Side-chain chemistry at a minibinder interface with ClpS

A protein surface that mixes hydrocarbon with charge poses a double problem: a binder must cover the nonpolar groups while leaving each charged group either a partner or access to water. The site examined here was such a surface, a largely helical patch on the ATP-dependent Clp protease adapter protein ClpS from Leptospira biflexa serovar Patoc. All structures and binding outcomes described here were computed, and none was measured.

The target sequence was: MSESNRKSYTDFNVELLEKEKQKKKLKKPDRYKVILINDDYTPQEFVVYVLAVVFRKSMDESRQIMWRAHTEGSAVCGVYSLDIARTKVAEVHKLADDAGHPLQCQLAKEEEE

The starting design, a three-helix minibinder of 63 residues, was: SMTPKEAVEEFAEFFLNSSIGLDGMRKFFKLFIRNPDAKSGLSEEEKAEYERMLQKVLRKKAQ

Predicted complex (target, then binder):
Amino acid sequence: MSESNRKSYTDFNVELLEKEKQKKKLKKPDRYKVILINDDYTPQEFVVYVLAVVFRKSMDESRQIMWRAHTEGSAVCGVYSLDIARTKVAEVHKLADDAGHPLQCQLAKEEEE
Amino acid sequence: SMTPKEAVEEFAEFFLNSSIGLDGMRKFFKLFIRNPDAKSGLSEEEKAEYERMLQKVLRKKAQ
């Protein structure tokens, strides 16, 4: 009786989880890249500061992202759900505005293909 | 990868030589030490060590 109930609950929960996974594959919730946009005016140390504070990047990761933005025009800082990605963008813009810098981020939908 | 102590020292030296200033450094360390969204789960001993290191760095700059 209890073993049967436990198995039933486990199978039901696994089935629900697998159906939710399959549903997410067919209509998968979008993830968004937060993209740092290069500009010629924001000091490099401020870019490192933002990457550390908002995205929790190490010094090495921050320098890599900053260099990539410089050489390619932009660089991905992270990938998040839409709500979190919007929050990260807002945090970057507030820090930049408060410091008087034009630094900006944009969102780009992550594609799986 | 860096220990938390090594990361704090590297960032502190970088920011001390920049326009970020002392207020920016304090904000940075607060996020590394006391960020409520941090999932790393820093121990109280680690937090105290970071604060002691920050104080040493700030006093060295004031000299």
């Amino acid at each position: 009786m209890s073993e049967s109930n436990r198995k039933s609950y486990t199978d039901f929960n696994v089935e629900l989880l697998e159906k939710e996974k399959q549903k997410k594959k067919l209509k998968k919730p979008d993830r968004y890249k937060v993209i740092l946009i290069n500009d010629d005016y924001t000091p490099q140390e401020f870019v490192v500061y933002v990457l550390a504070v908002v995205f929790r990047k190490s010094m090495d990761e921050s320098r890599q992202i900053m260099w990539r933005a410089h050489t390619e025009g932009s660089a991905v800082c992270g990938v998040y759900s839409l709500d979190i990605a919007r929050t990260k963008v807002a945090e970057v813009h507030k820090l930049a505005d408060d410091a008087g810098h034009p630094l900006q981020c944009q969102l780009a939908k992550e594609e799986e293909e | 990868s860096m220990t938390p102590k090594e990361a704090v020292e590297e960032f502190a030296e970088f920011f001390l030589n920049s326009s970020i200033g002392l207020d920016g450094m304090r904000k940075f360390f607060k996020l590394f030490i006391r960020n409520p969204d941090a999932k790393s789960g820093l121990s109280e001993e680690e937090k105290a060590e970071y604060e002691r290191m920050l104080q040493k760095v700030l006093r060295k700059k004031a000299q």

In each round, a script mutated the best design so far, and the variant was compared with that design. All mutations were in the binder, and they were carried forward only where stated.

Round 1 made Phe15Leu in helix 1. The starting design could not be placed reliably on ClpS, so Phe15 had no assignable partners. The calculation rated the variant just as poorly, and the smaller side chain left the binding mode unresolved.

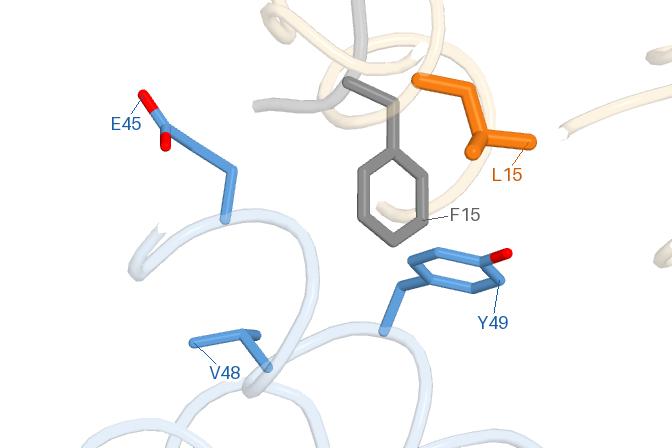
Phe15Leu is shown with the old side chain in gray, the new one in orange, and target Glu45, Val48 and Tyr49 in blue. The close-ups each come from a single predicted structure, whose polar contacts are dashed; the text follows the consensus of the predictions, so the two can differ.

Round 2 tested Leu31Ile in helix 2, where the original contacts were likewise undefined. Predicted binding remained equally poor. Moving the side-chain branch closer to the backbone produced no credible complex.

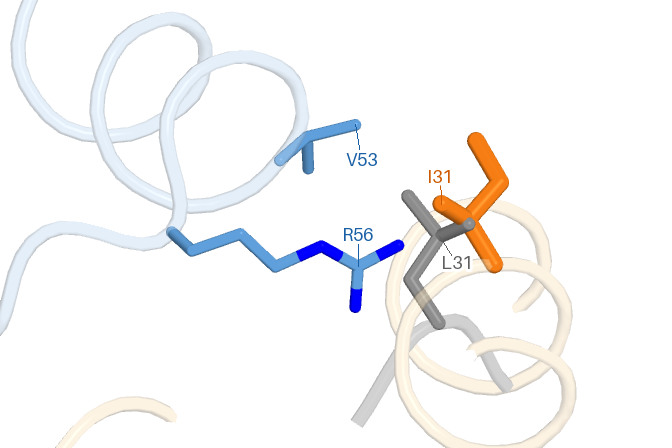
Leu31Ile is shown with target Val53 and Arg56.

Round 3 combined Phe15Leu + Ile20Phe + Asp23Lys + Lys56Glu, spanning all three helices and a loop of the still unplaced binder. The set was neither favored nor disfavored, and it yielded no dependable contacts to interpret.

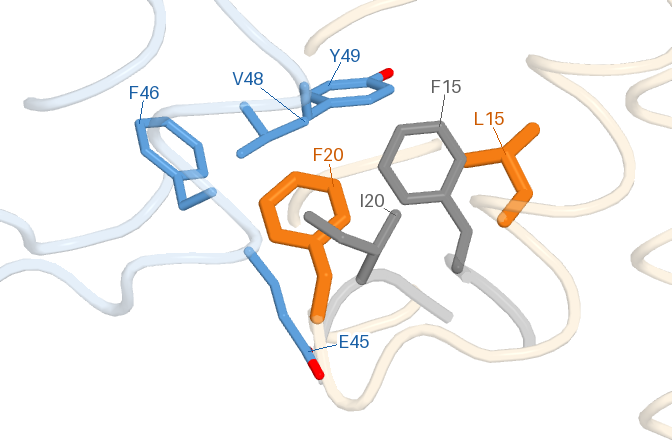
Ile20Phe and Phe15Leu are shown with target Glu45, Phe46, Val48 and Tyr49.

Round 4 introduced Phe14Asp + Ser19Arg + Ile20Phe + Leu31Glu, again at positions without known partners. The calculation judged this more highly charged variant as poor as the start, and its placement stayed uncertain.

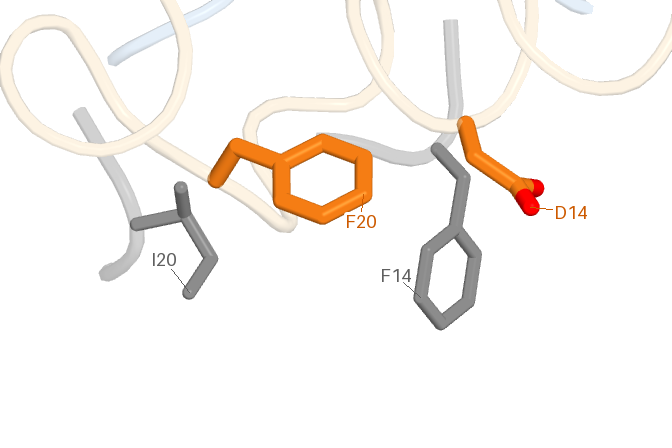
Phe14Asp and Ile20Phe are shown with the old binder laid onto the new pose and no target residue close enough to draw.

Round 5 made Phe28Gly, removing from helix 2 an aromatic ring with no defined contacts. The mutation was predicted to boost binding slightly and was kept. The binder now took a definite position, with Gly28 just grazing target Tyr49 and Val53. Glycine usually costs helix stability, so the gain suggested that the ring had obstructed a close approach.

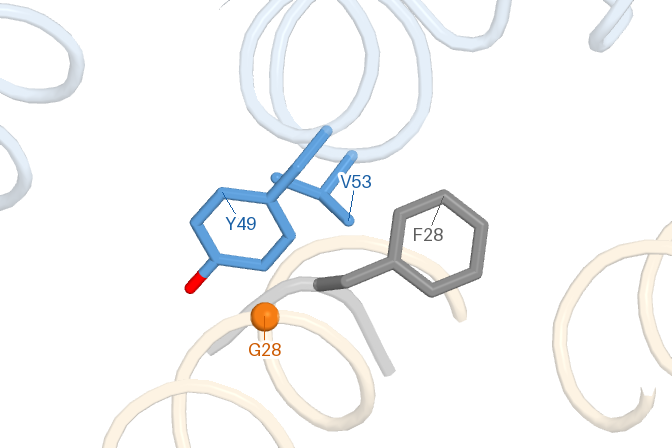
Phe28Gly is shown with target Tyr49 and Val53, with the old binder laid onto the new pose.

Round 6 tried Glu10Ile + Lys27Arg + Asn35Trp + Leu42Tyr. Glu10 had rested against target Met59 and hydrogen-bonded to its backbone, while Lys27 had formed a salt bridge with target Asp98. Asn35 had lain against target Arg56 and hydrogen-bonded to target Lys88, and Leu42, in a loop, had brushed the same arginine. The calculation disfavored the set. No reliable placement survived, perhaps because polar contacts were disrupted, though no single mutation could be blamed.

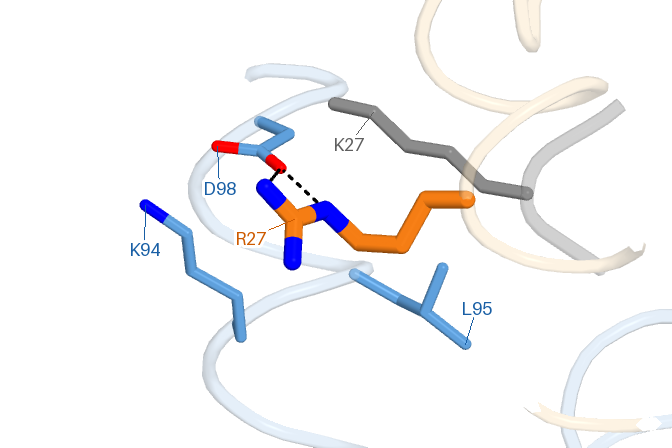
Lys27Arg is shown with target Lys94, Leu95 and Asp98.

In round 7, Asp37Tyr replaced a helix 2 residue in light contact with target Tyr80 and Ile84. Predicted binding was essentially unchanged. The tyrosine settled against Ile84, and binder Leu31 reached target Val53. However, binder Phe11 left that valine and binder Asn35 lost target Arg56 and Lys88, so gains and losses may have cancelled.

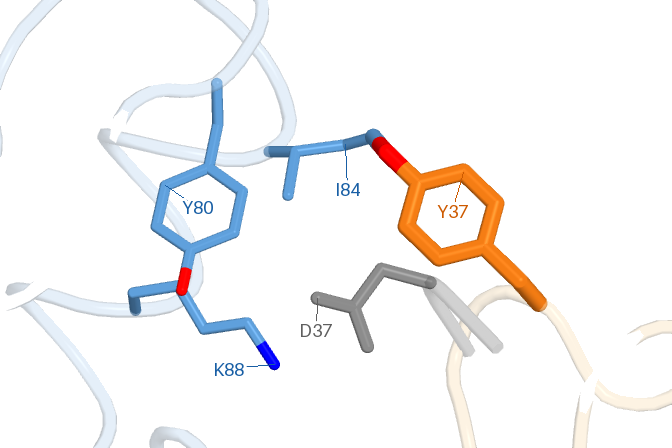
Asp37Tyr is shown with target Tyr80, Ile84 and Lys88.

Round 8 made Lys27His, altering the helix 2 partner of target Asp98. The calculation showed no clear preference, although the variant could no longer be placed with confidence. Histidine is shorter and mostly neutral, and so a poorer partner for aspartate, but the contacts did not explain the level outcome.

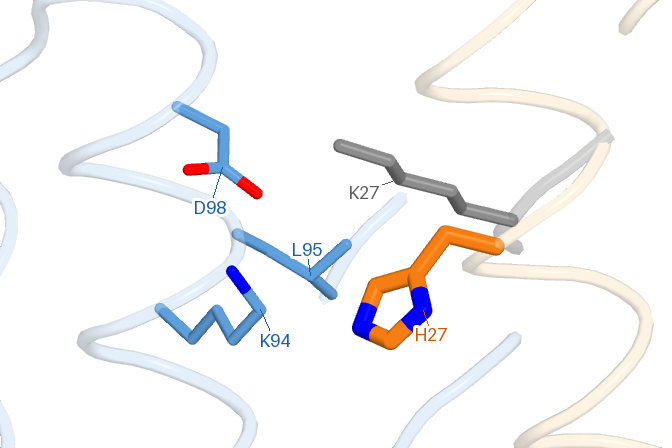
Lys27His is shown with target Lys94, Leu95 and Asp98.

Round 9 tested Phe14Arg in helix 1, where the ring had lain against target Val48, Tyr49 and Met59. The complex was predicted to be about as stable as before, yet its geometry became uncertain. A charge would seem ill suited to this nonpolar patch, and the absence of a penalty remained unexplained.

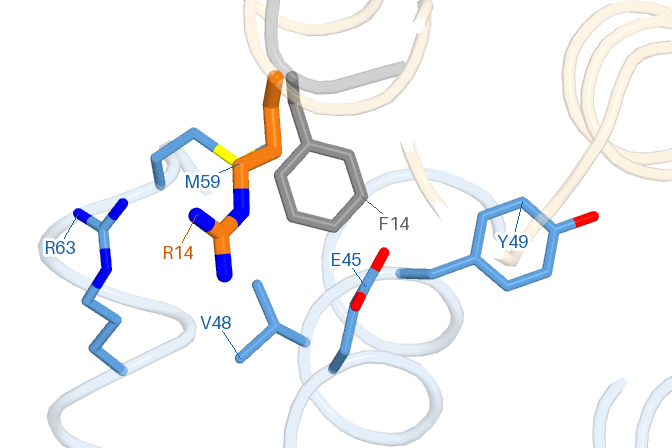
Phe14Arg is shown with target Glu45, Val48, Tyr49, Met59 and Arg63.

Round 10 combined Phe15Trp + Leu31Met + Phe32Lys + Ile33Glu. Phe15 had contacted target Tyr49, and Leu31 target Glu91 and Leu95. Phe32 had covered target Val53 and Arg56, its backbone hydrogen-bonding to that arginine, which binder Ile33 only skimmed. Together the mutations were predicted to diminish binding. The binder lost its defined position, possibly in part because charges had replaced hydrophobic side chains on helix 2.

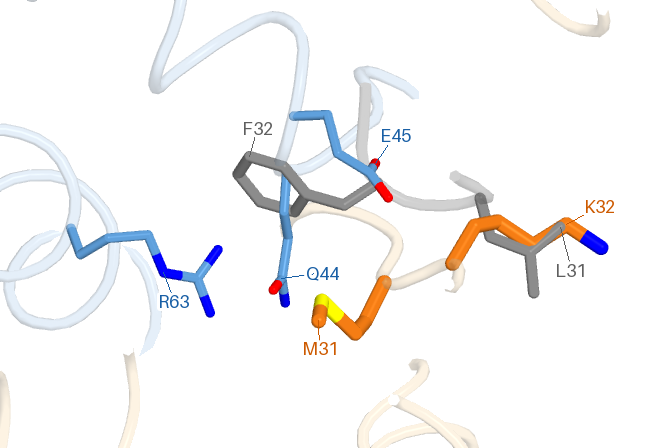
Leu31Met and Phe32Lys are shown with target Gln44, Glu45 and Arg63, with the old binder laid onto the new pose.

Round 11 made Gly24Met in helix 2, where glycine had offered a backbone hydrogen bond to target Tyr49. The mutation was predicted to stabilize the complex greatly and was carried forward. Methionine kept that bond and nestled against target Phe46, Tyr49, Leu95 and Ala99, although binder Asn35 lost its bond to target Lys88. Having a side chain here probably both steadied the helix and covered the tyrosine.

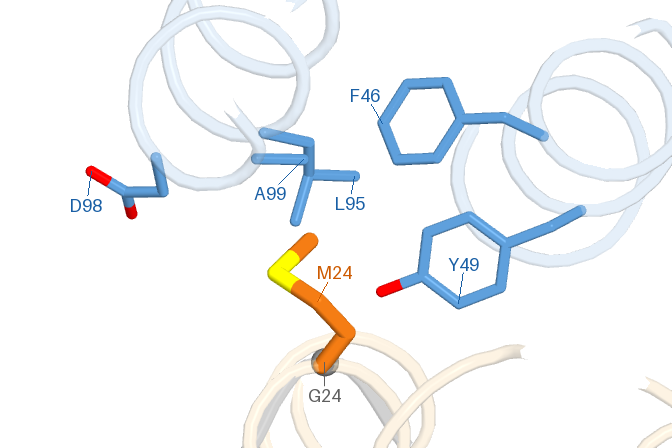
Gly24Met is shown with target Phe46, Tyr49, Leu95, Asp98 and Ala99.

Round 12 reversed a charge in helix 1 with Glu10Arg. The glutamate had touched target Met59 and hydrogen-bonded to its backbone. The calculation strongly disfavored the change, and no trustworthy binding mode remained. A carboxylate can accept a hydrogen bond from a backbone amide, whereas the arginine side chain cannot, so an anchor had probably been removed.

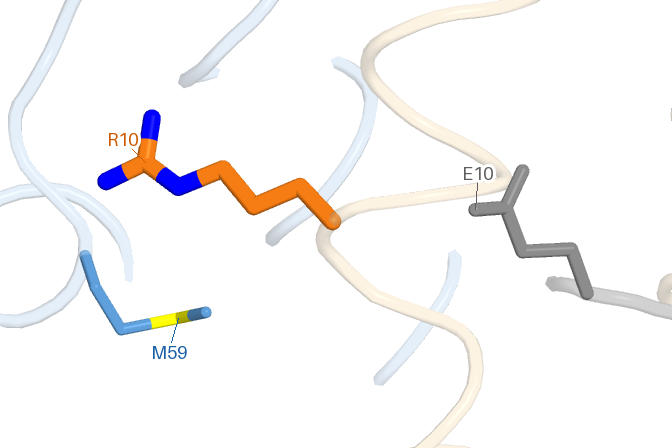
Glu10Arg is shown with target Met59, with the old binder laid onto the new pose.

In round 13, Ile20Ala shortened a loop residue that had leaned on target Phe46 and Tyr49. It was predicted to diminish binding sharply. Alanine scarcely reached target Glu45, and binder Phe14, Ser19 and Met24 lost contacts with target Val48, Glu45 and Ala99, respectively. New contacts elsewhere, including a hydrogen bond from binder Ser18 to target Glu45, apparently could not make up for uncovering the aromatic rings.

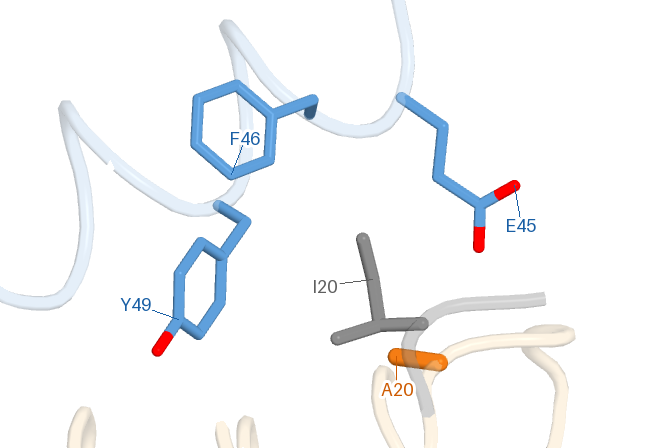
Ile20Ala is shown with target Glu45, Phe46 and Tyr49.

Round 14 tested Arg34Lys at a helix 2 position salt-bridged to target Glu91. The exchange was predicted to destabilize the complex. Lysine found no lasting partner and binder Ile20 slipped off target Phe46, although binder Asn35 bonded to target Val54 and Lys88 and binder Pro36 met target Thr87. Since the charge was conserved, the shorter reach or the shifted packing may have been responsible.

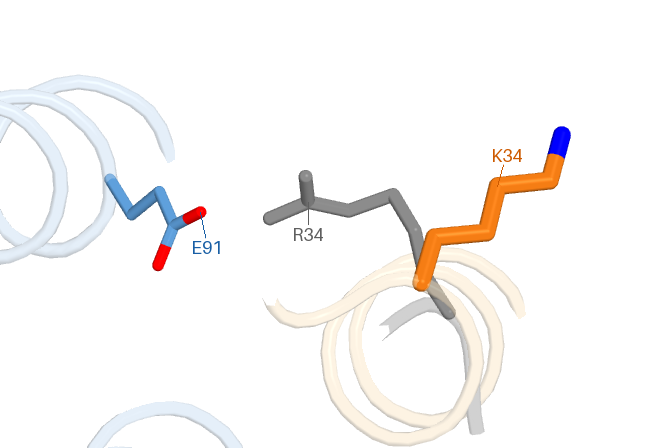
Arg34Lys is shown with target Glu91.

Round 15 introduced Ala12Leu + Phe15Leu + Pro36Leu + Lys39Glu. In helix 1, Ala12 had made no persistent contact and Phe15 had rested on target Tyr49. In helix 2, Pro36 had grazed target Arg56 and Lys39 had lacked a regular partner. The calculation strongly favored the set, which became the best design so far.

Leu12 stayed off the interface and Leu15 still met target Tyr49. Leu36 and Glu39 both pressed against target Arg56, the glutamate forming a salt bridge. Binder Leu31 gained target Val53, and binder Asn35 hydrogen-bonded to the backbone of target Val53 and Val54. In exchange, binder Ser19 and Phe32 lost hydrogen bonds, and Leu31 left target Leu95. Charge complementarity and removal of a helical proline were plausible causes, but neither was isolated.

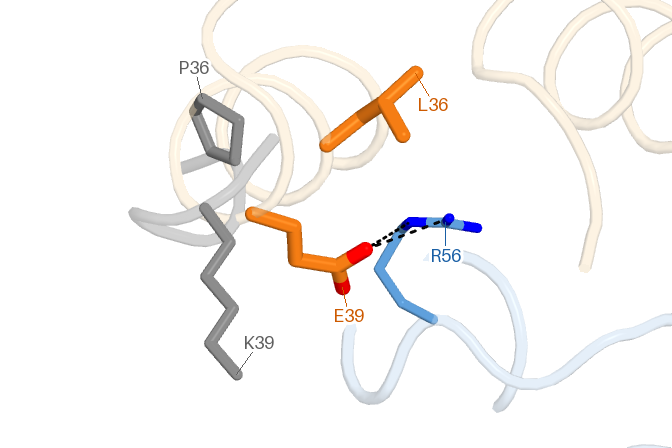
Pro36Leu and Lys39Glu are shown with target Arg56.

Round 16 tried Leu15Ile + Phe32Tyr + Asn35Phe + Glu39Tyr. Leu15 had touched target Tyr49 and the others had surrounded target Arg56, with Phe32 also on target Val53 and Asn35 bonded to the nearby target backbone. The combination was predicted to destabilize the complex severely. The binder's position became indeterminate, perhaps because the aromatic replacements could reproduce neither the asparagine's hydrogen bonds nor the glutamate's salt bridge.

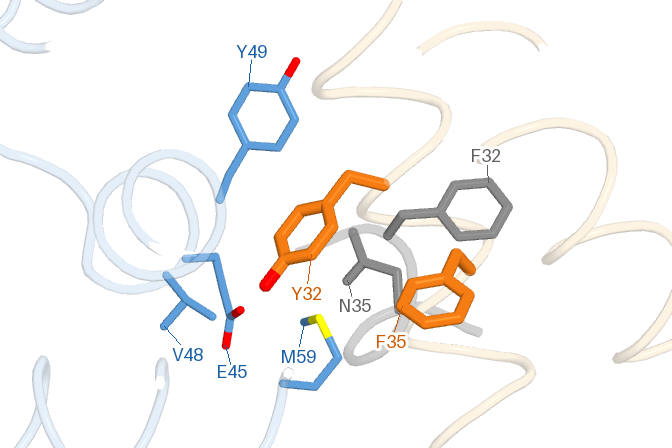
Phe32Tyr and Asn35Phe are shown with target Glu45, Val48, Tyr49 and Met59, with the old binder laid onto the new pose.

Round 17 made Tyr50Phe in helix 3, at a residue without sustained target contact. Predicted binding hardly moved. Phenylalanine also stayed clear of ClpS, which probably made the hydroxyl dispensable. Binder Arg34 regained a salt bridge with target Glu91, without evident benefit.

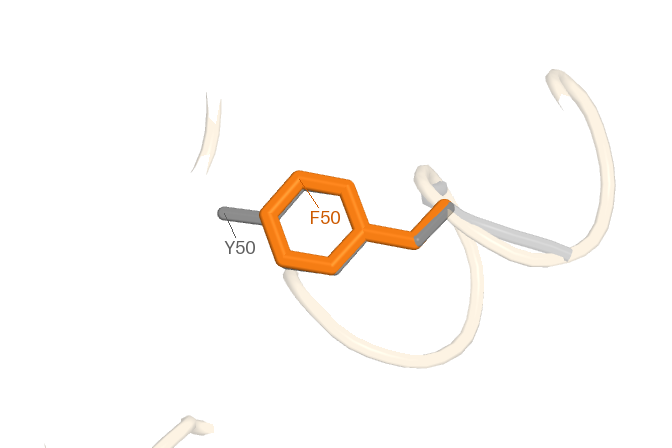
Tyr50Phe is shown with no target residue close enough to draw.

Round 18 tested Met24Glu. Methionine had by then lain against target Tyr49, Leu95, Asp98 and Ala99, with its backbone bonded to the tyrosine. The calculation rated the two designs about equally, and methionine was retained. Glutamate kept only the bond and packing with Tyr49, while binder Leu31 recovered target Leu95 and binder Arg34 paired with target Glu91. Either these contacts compensated, or helix stability and contact with the tyrosine mattered more than methionine's wider reach.

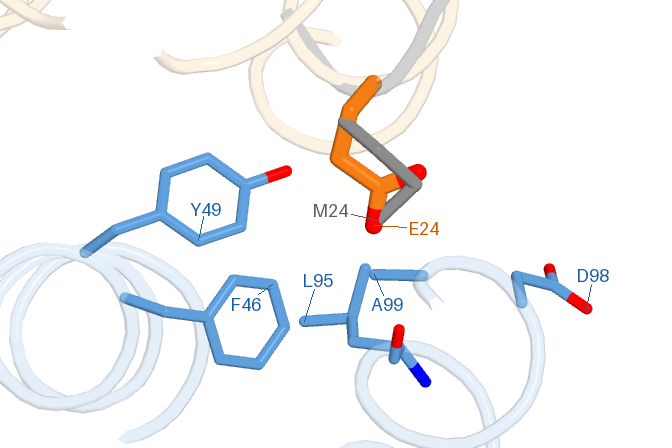
Met24Glu is shown with target Phe46, Tyr49, Leu95, Asp98 and Ala99.

The best design overall came from round 15 and carried Ala12Leu + Phe15Leu + Gly24Met + Phe28Gly + Pro36Leu + Lys39Glu. It had a confidently modelled interface and was predicted to bind far better than the start.

Its sequence was: SMTPKEAVEEFLEFLLNSSIGLDMMRKGFKLFIRNLDAESGLSEEEKAEYERMLQKVLRKKAQ

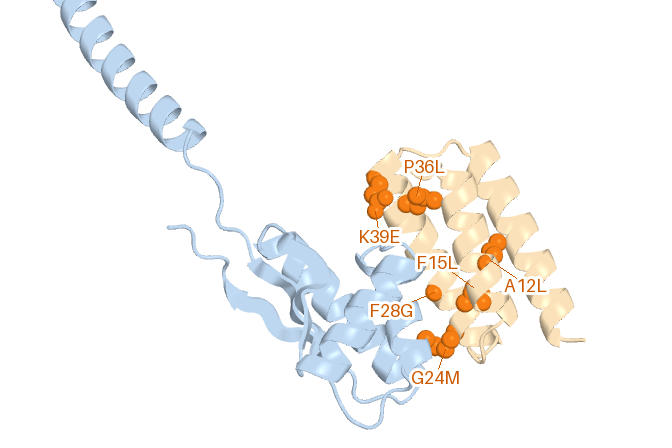
The final complex is shown with the target in pale blue, the binder in pale orange, and side chains differing from the start as orange spheres.

Taken together, the predictions favored a binder that enclosed target Tyr49, with a sizeable hydrophobic residue at binder position 20, glycine rather than a ring at 28, and a side chain rather than glycine at 24, where methionine and glutamate served comparably. Binder Phe11, Phe14, Leu15, Leu31 and Phe32 completed the nonpolar cover over target Tyr49 and Val53, although their separate contributions were not established.

Around that center, the predictions favored glutamate at binder position 10, facing the backbone of target Met59, and arginine over lysine at binder position 34. Binder Lys27 paired with target Asp98, with less evidence that this mattered. Binder Asn35, Leu36 and Glu39 were supported only as a group, supplying hydrogen bonds to the target backbone, packing and opposite charge around target Arg56. The changes to avoid, according to the calculation, were reversing the charge at binder position 10, trimming position 20 to alanine, and combinations that loaded the contacting stretch of helix 2 with charges in place of hydrophobic residues or with aromatic rings in place of polar ones.